Mutating a minibinder against a Knr4/Smi1-like protein

The target was the Knr4/Smi1-like domain-containing protein from Sporolactobacillus laevolacticus.

Target sequence: MIFNGLFLKNIYIHLKKPKRGMILSEVMVKLEELQSNFCYTIATPAKKENIMIIKKWVSDNVALDLWFPEYEEFLKQRDGIEFDGLVIFNSDPNDATKGFITANEIWRADSNYSHYVYFGDTDISWFAYDLNKKKYVELDKASSDFIESFDSFNQMLENVINNLL

Starting binder sequence: MSEIIRRQLIFQLLRTRFRSSEEKREIIELVESIPDDAEEASSGDIEVAIYRYKGRTFVIVRYRGRVFVFPVLS

Folding the sequences together gives this model.
């Protein structure tokens, strides 16, 4: 039996009409307005030290000299997102629940998933980079089945936030 | 409960809002004690079970009539 919370939320999200796509800068302004209205904390820029820690972790644990420049620029503007069930991971190596390193250590541990680098989640989806496809992907959270792909982190982020709004 | 599932479950439990920190600790302690080859456990008012349906895997946590559902990758 599909659990009512996950099932209803999945159906509701997928039944929303796609809006005309706002560009990333526009969706971020709108998101921050909504975060303020609903009393979410808007993250401050990531510490340089934390960005360097993530960079080294990816090189050491995923692939030598692999890096994600658009995610780095995102972190420099704000250290993660938390809004309405969406989490985009922050750079804090000590954040046990929303940190990039912690999440990837846990969710990549099985060799079947080690070709993904995770950037965030909702109740029903993972948002990751697929090292084999060399694309960002949305995956079903309970099965890892493919839902959608994107050519860049910014395109993925733009799409994810447009779907929330 | 495999260590992979246990770590995924604890990650999600830590993000979950419970009525008290004691309640959260009790649930996490039970999850930590589940043998690697067990797919269910209970202690007092807490029940934990792995549920698989059509290629999807979940852990169900029941506590005093409340049900929490956590997707896991297995």
């Amino acid at each position: 039996m599909i659990f009512n919370g996950l099932f209803l939320k999945n159906i509701y999200i997928h039944l929303k009409k796609p809006k005309r796509g706002m560009i990333l800068s526009e969706v971020m302004v709108k998101l921050e307005e909504l975060q303020s209205n609903f009393c979410y904390t808007i993250a401050t820029p990531a510490k340089k030290e934390n960005i360097m820690i993530i960079k080294k972790w990816v090189s050491d644990n995923v692939a030598l000299d692999l890096w994600f420049p658009e995610y780095e620029e995102f972190l420099k503007q704000r250290d993660g997102i938390e809004f309405d069930g969406l989490v985009i991971f922050n750079s804090d190596p000590n954040d046990a629940t929303k940190g990039f390193i912690t999440a990837n250590e846990i969710w990549r541990a099985d060799s079947n998933y080690s070709h993904y680098v995770y950037f965030g989640d909702t109740d029903i989806s993972w948002f990751a980079y697929d090292l084999n496809k060399k694309k960002y992907v949305e995956l079903d959270k309970a099965s890892s089945d493919f839902i959608e792909s994107f050519d860049s982190f910014n395109q993925m982020l733009e799409n994810v936030i447009n779907n929330l709004l | 409960m495999s260590e992979i599932i246990r770590r995924q479950l604890i990650f999600q439990l830590l993000r979950t809002r419970f009525r008290s920190s004691e309640e959260k600790r009790e649930i996490i302690e039970l999850v930590e004690s589940i043998p690697d080859d067990a797919e269910e456990a209970s202690s007092g008012d807490i029940e934990v079970a792995i549920y698989r349906y059509k290629g999807r895997t979940f852990v169900i946590v029941r506590y005093r009539g409340r049900v929490f559902v956590f997707p896991v990758l297995s």

Every structure here was a computer model, and every effect on binding was predicted from those models rather than measured.

Round 1. S21D made the starting design a far better predicted binder and gave the new template. Position 21 lay in the binder's second helix, where neither serine nor aspartate made lasting contact with the target, so no direct interaction explained the gain. Elsewhere, binder I4 picked up target A109, and binder Q8 and R56 gained hydrogen bonds to the target backbone at I106 and K141, respectively. R56 gave up its salt bridge to target D140 and its packing against A142, while binder R15 no longer sat near the like charge of target K141.

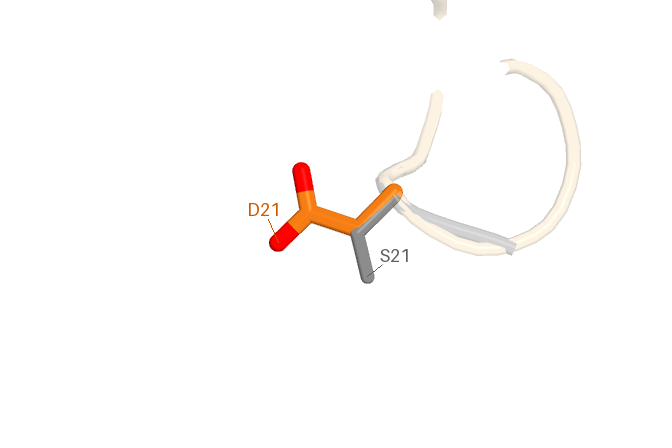
S21D, with the old binder laid onto the new pose and no target residue near enough to draw; close-ups show old side chains in gray, new ones in orange and target residues in blue. Only one of the repeated predictions is pictured each time, with dashes for its possible hydrogen bonds; some don't hold up in repeat predictions, and the text doesn't count them.

Round 2. With F11L, computed binding went down sharply, and the template kept its phenylalanine. From the binder's first helix, that ring had rested against target T97, T102, A103, I106 and W107. The leucine variant could not be placed reliably on the target. Hydrophobicity alone seemed insufficient here, probably because leucine lacks the reach and flat face needed to cover this patch.

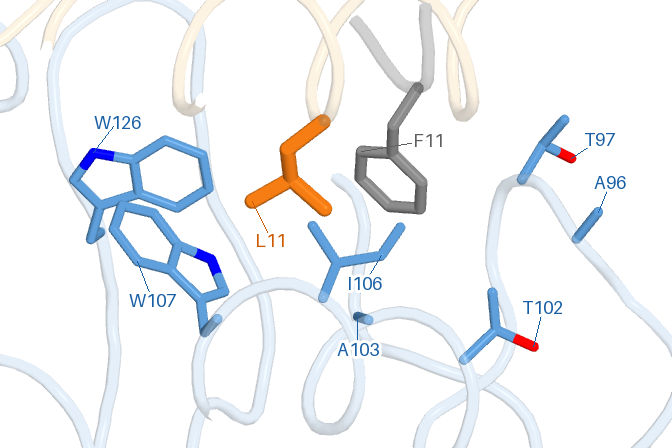
F11L among target A96, T97, T102, A103, I106, W107 and W126.

Round 3. Predicted affinity was lower for Q8K+L14Y+K24R, which was dropped. In the binder's first helix, K8 still lay against target I106 and W107 but lacked the glutamine's hydrogen bond to the I106 backbone. Y14 touched target T97 as leucine had, and binder position 24 stayed outside the interface. The missing bond was a plausible cost, although binder R56 also lost its backbone bond and the mutations were not tested separately.

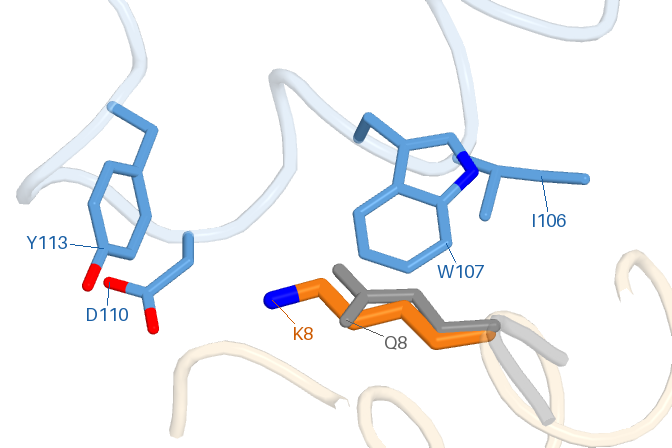
Q8K beside target I106, W107, D110 and Y113.

Round 4. F11I+Q12F+R56Y gave a much poorer predicted binder, and the template stood. The mutations removed the ring at binder position 11, a glutamine lying against target W107, and a third-strand arginine that had hydrogen-bonded to target S144 and the K141 backbone. No dependable pose emerged. Given round 2, losing the ring might have been enough, but the other two changes could have contributed.

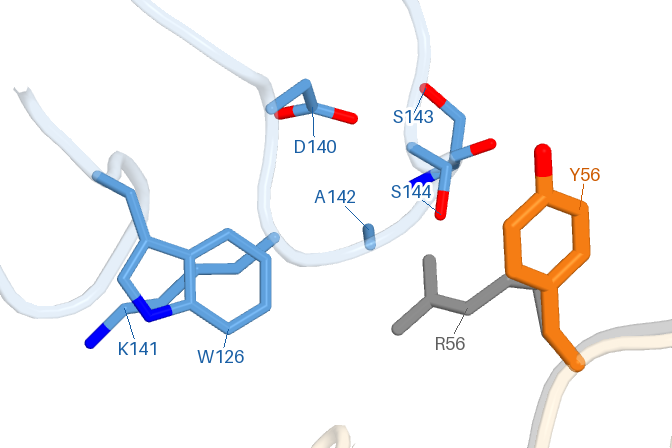
R56Y, laid onto the earlier design's pose, with target W126 and D140 through S144.

Round 5. Predicted binding was greatly reduced by R15A+L73M+S74N, and none was kept. Binder R15 had formed a salt bridge with target D121 and touched V87 and T97, while binder L73 had nestled among target W107, Y113, Y118 and W126. Binder S74 had been marginal. Alanine cannot form that salt bridge, and methionine may have suited the aromatic cluster less well, but the variant's placement was too uncertain to tell which mattered.

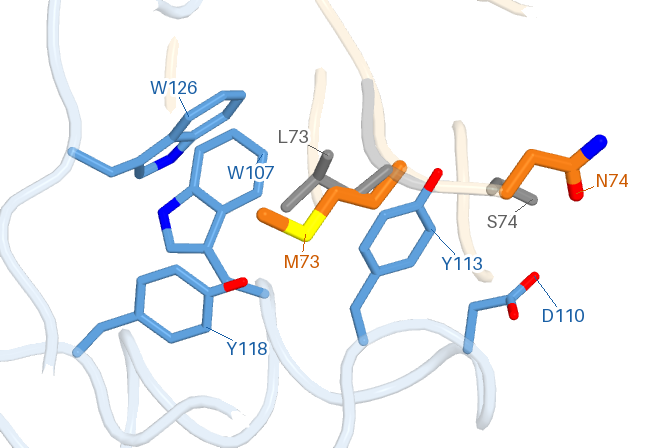
L73M and S74N, laid onto the earlier design's pose, with target W107, D110, Y113, Y118 and W126.

Round 6. R7I+L14I+S74H was expected to hurt binding and was set aside. At the binder's C terminus, H74 made a hydrogen bond to target D110, which serine had only brushed. However, I7 kept little of the arginine's contact with target I106, and binder F11 lost target T102, though I14 still met T97. The new bond may have been outweighed by looser packing along a helix now carrying two more beta-branched residues.

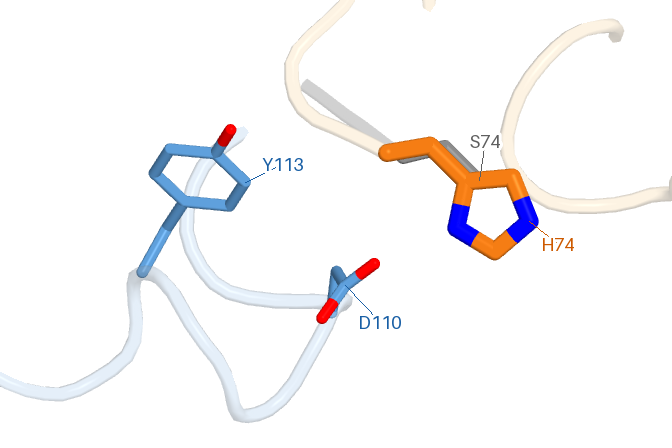
S74H with target D110 and Y113.

Round 7. Computed binding fell steeply with R15E+R56K+F58L, leaving the template as it was. Binder R15 had paired with target D121, and R56 and F58 had held the target segment from K141 to S144. A glutamate facing D121 would replace attraction with repulsion, which made it a likely culprit. Without a trustworthy pose, though, its effect could not be separated from shortening the two strand residues.

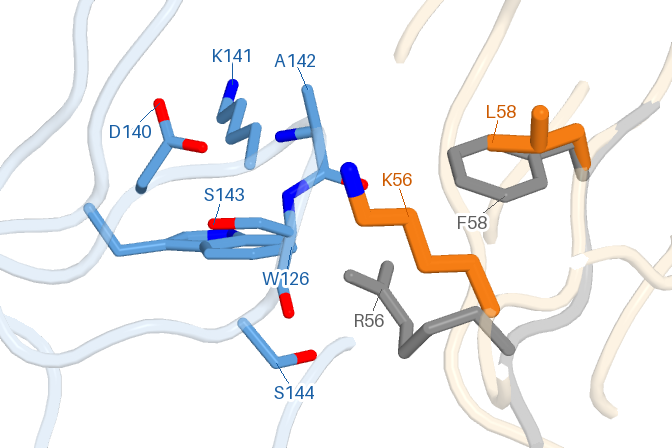
R56K and F58L, laid onto the earlier design's pose, with target W126 and D140 through S144.

Round 8. S74A left predicted binding essentially unchanged and was not adopted. Serine and alanine alike only grazed target D110 and Y113, so the hydroxyl on the binder's last residue appeared to contribute little.

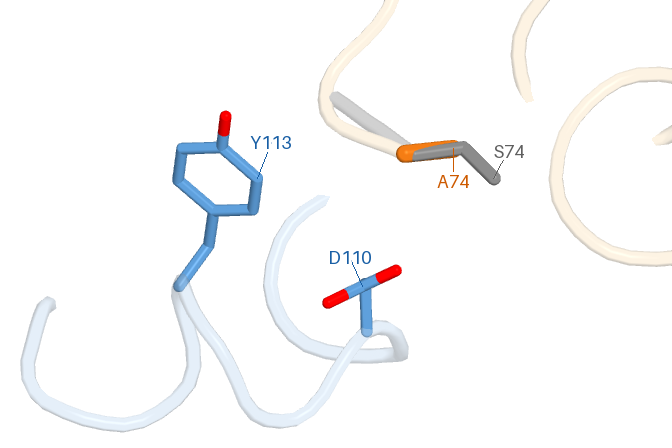
S74A next to target D110 and Y113.

Round 9. For E29R+A49E+S74A, predicted affinity was again about the same, and the template was retained. Binder positions 29, in the second helix, and 49, in the second strand, had no persistent target contact before or after, and A74 stayed at the fringe. That probably explained why a charge reversal and an added charge were tolerated together.

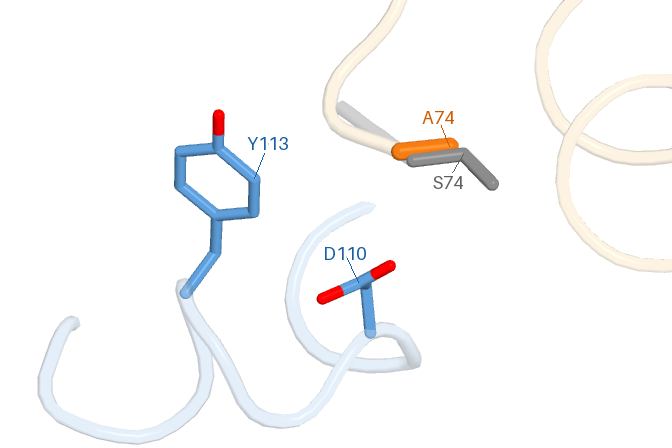
The S74A mutation of this round, with target D110 and Y113.

Round 10. F58Y alone produced a poorer predicted binder and was discarded. Phenylalanine on the binder's third strand had packed against target A142, whereas tyrosine scarcely reached it. Binder Q8 and R56 lost their bonds to the target backbone, and binder R15 came near target K141 again. The added hydroxyl seemed to disturb the fit across the interface, at a cost that a new salt bridge from R56 to target D145 did not repay.

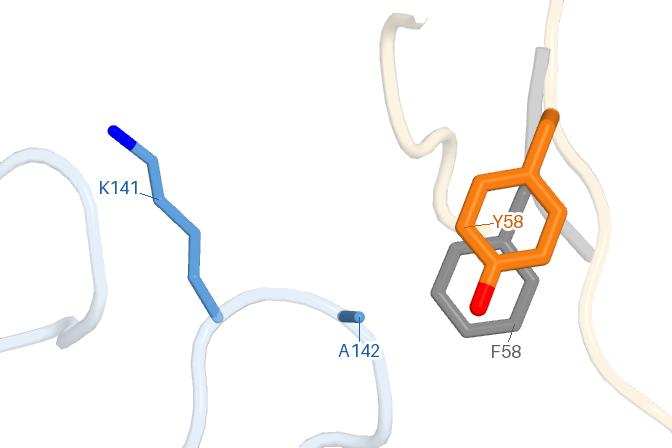
F58Y beside target K141 and A142.

Round 11. Q8M+L14E+F58Y had far lower predicted affinity and was not carried forward. The model settled on no convincing arrangement. On top of the tyrosine from round 10, methionine could not reproduce the glutamine's hydrogen bond to target I106, and glutamate put a charge where leucine had covered target T97. Either could have deepened the loss.

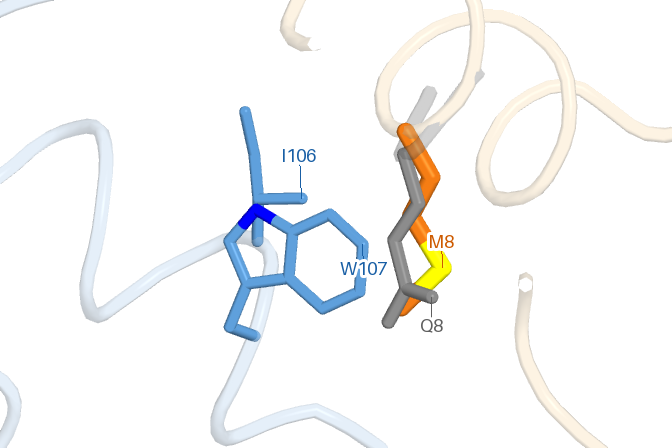
Q8M with target I106 and W107.

Round 12. Predicted binding was improved by F11Y+I46V+A49E, and all three joined S21D in the template. Binder Y11 kept the phenylalanine's packing against target T97, T102, A103, I106 and W107 and added a hydrogen bond to the T97 backbone. Positions 46 and 49, on the binder's second strand, remained out of steady contact. Tyrosine was thus the likeliest source of the gain, though it was not isolated. Meanwhile, binder R56 traded target S144 for S143, and binder R15 lost target V87.

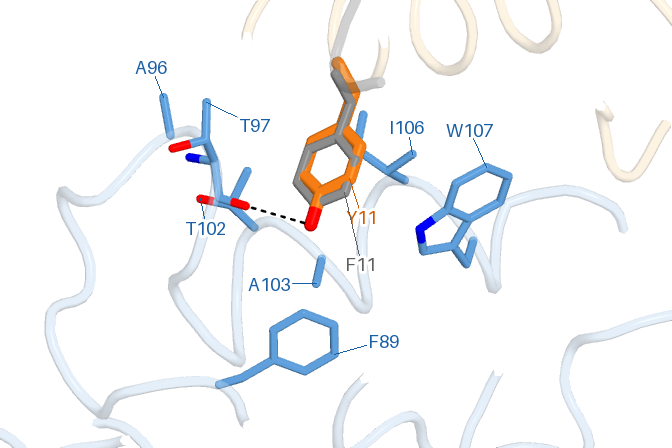
F11Y among target F89, A96, T97, T102, A103, I106 and W107.

Round 13. Y11A sent computed binding far below that of the new template, so tyrosine stayed. Alanine retained neither the ring's packing nor the hydrogen bond to target T97. The binder also shifted, with its I4 leaving target D110 and its P71 leaving target W126. This single mutation suggested that the ring anchored the whole binding mode.

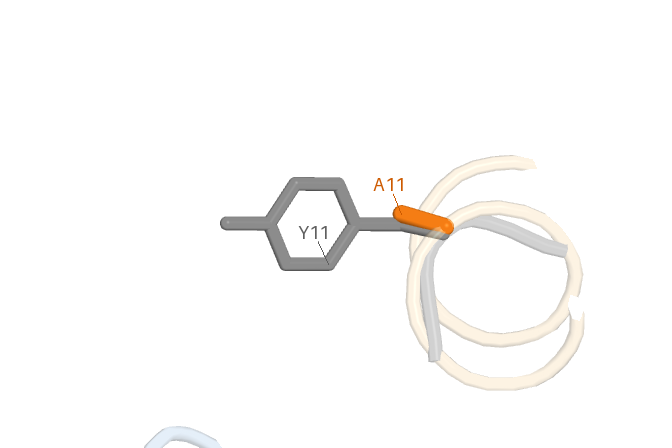
Y11A, with the old binder laid onto the new pose and no target residue close enough to draw.

Round 14. Y11P+L14K+I50V was a much poorer predicted binder and was rejected. Its position on the target was unresolved. Proline removed the binder's aromatic anchor and, having no backbone amide hydrogen, probably disrupted the first helix too. Lysine added a charge where leucine had met target T97, while binder I50 had made no regular contact to lose.

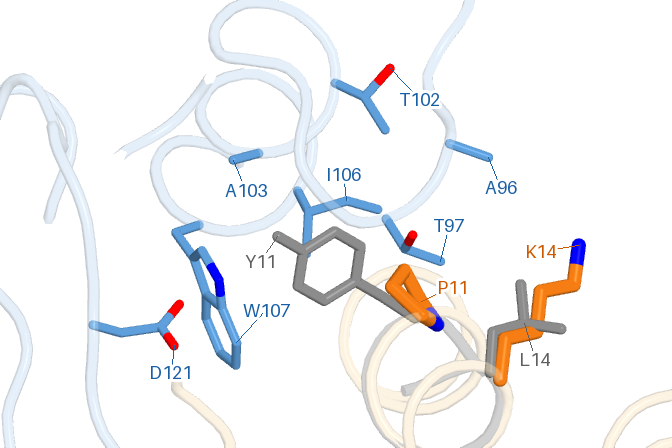
Y11P and L14K, laid onto the earlier design's pose, with target residues including T97, I106, W107 and D121.

Round 15. With Y11M+R56I+F58K, predicted affinity was lower, and the template did not change. Binder M11 still reached target T97, I106 and W107 but lost T102, A103 and the hydrogen bond. I56 lacked the arginine's bond to the target A142 backbone, whereas K58 bonded to the backbone of both K141 and A142. Those new bonds and methionine's partial coverage may have kept the loss smaller than with Y11A.

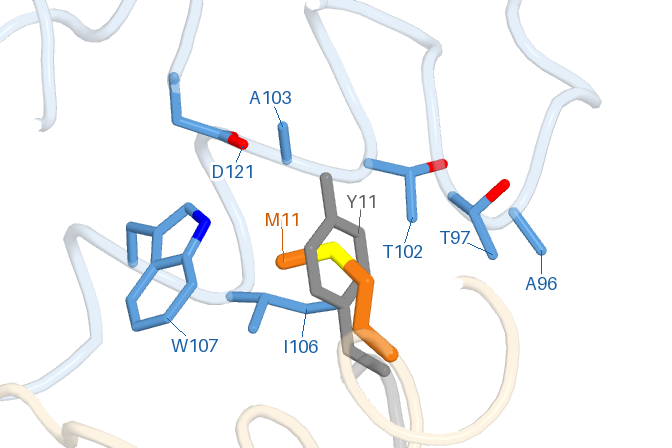
Y11M with target A96, T97, T102, A103, I106, W107 and D121.

Round 16. F18Y made no appreciable difference to computed binding and was left out. Neither ring, in the binder loop after the first helix, engaged the target consistently. Added contacts from binder R15 to target V87 and from binder R56 to target S144 brought no evident benefit.

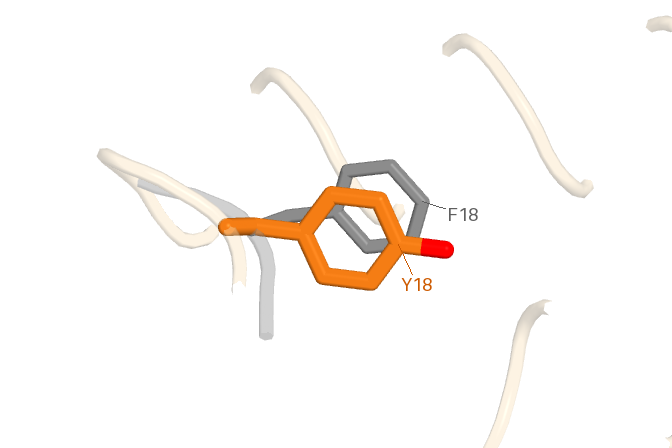
F18Y, with no target residue near enough to be shown.

Round 17. I4R+F58Y+L73F was expected to hurt binding badly and was not kept. Binder R4 gained a salt bridge to target D110 but lost A109. F73 held target W107 and Y113, yet both it and binder P71 lost target W126, suggesting that the larger side chain fitted the cluster poorly. Y58 again barely met target A142, and binder Q8 again lost its backbone bond, so part of the damage probably repeated round 10.

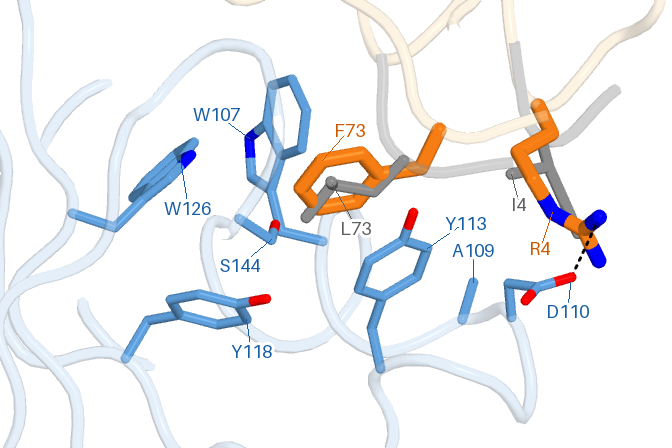
L73F and I4R with target residues including W107, A109, D110, Y113 and W126.

The best design overall was the template from round 12, carrying F11Y+S21D+I46V+A49E. It was a far better predicted binder than the start, and its interface was modelled with confidence.

Final binder sequence: MSEIIRRQLIYQLLRTRFRSDEEKREIIELVESIPDDAEEASSGDVEVEIYRYKGRTFVIVRYRGRVFVFPVLS

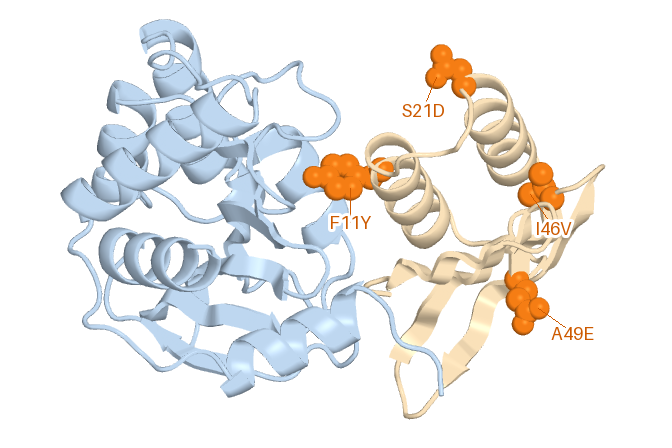
The whole final complex, with the target in pale blue, the binder in pale orange and side chains that differ from the start as orange spheres.

Above all, the predictions favored an aromatic ring at binder position 11, covering the target patch of T97, T102, A103, I106 and W107. Tyrosine, which also reached the T97 backbone, appeared best, and every variant without a ring there lost ground. On the same helix, the favored design had Q8 bonding to the target I106 backbone, L14 against target T97 and a positive R15 paired with target D121, with binder I4, R7 and Q12 adding packing. Changes at those supporting positions were only tried in combinations, so their individual needs were less certain.

Beyond the helix, the models preferred phenylalanine at binder position 58 against target A142, with binder R56 donating a hydrogen bond to the nearby target backbone. The modestly sized nonpolar P71 and L73 of the binder met target W126, and L73 also reached W107 and Y113. Aspartate at binder position 21 was strongly favored despite having no steady contact.

The predictions argued against shrinking binder position 11 or placing tyrosine at 58 and, more tentatively, against removing the positive charge at 15 or enlarging 73. New polar contacts to target D110 did not rescue variants that loosened the central packing.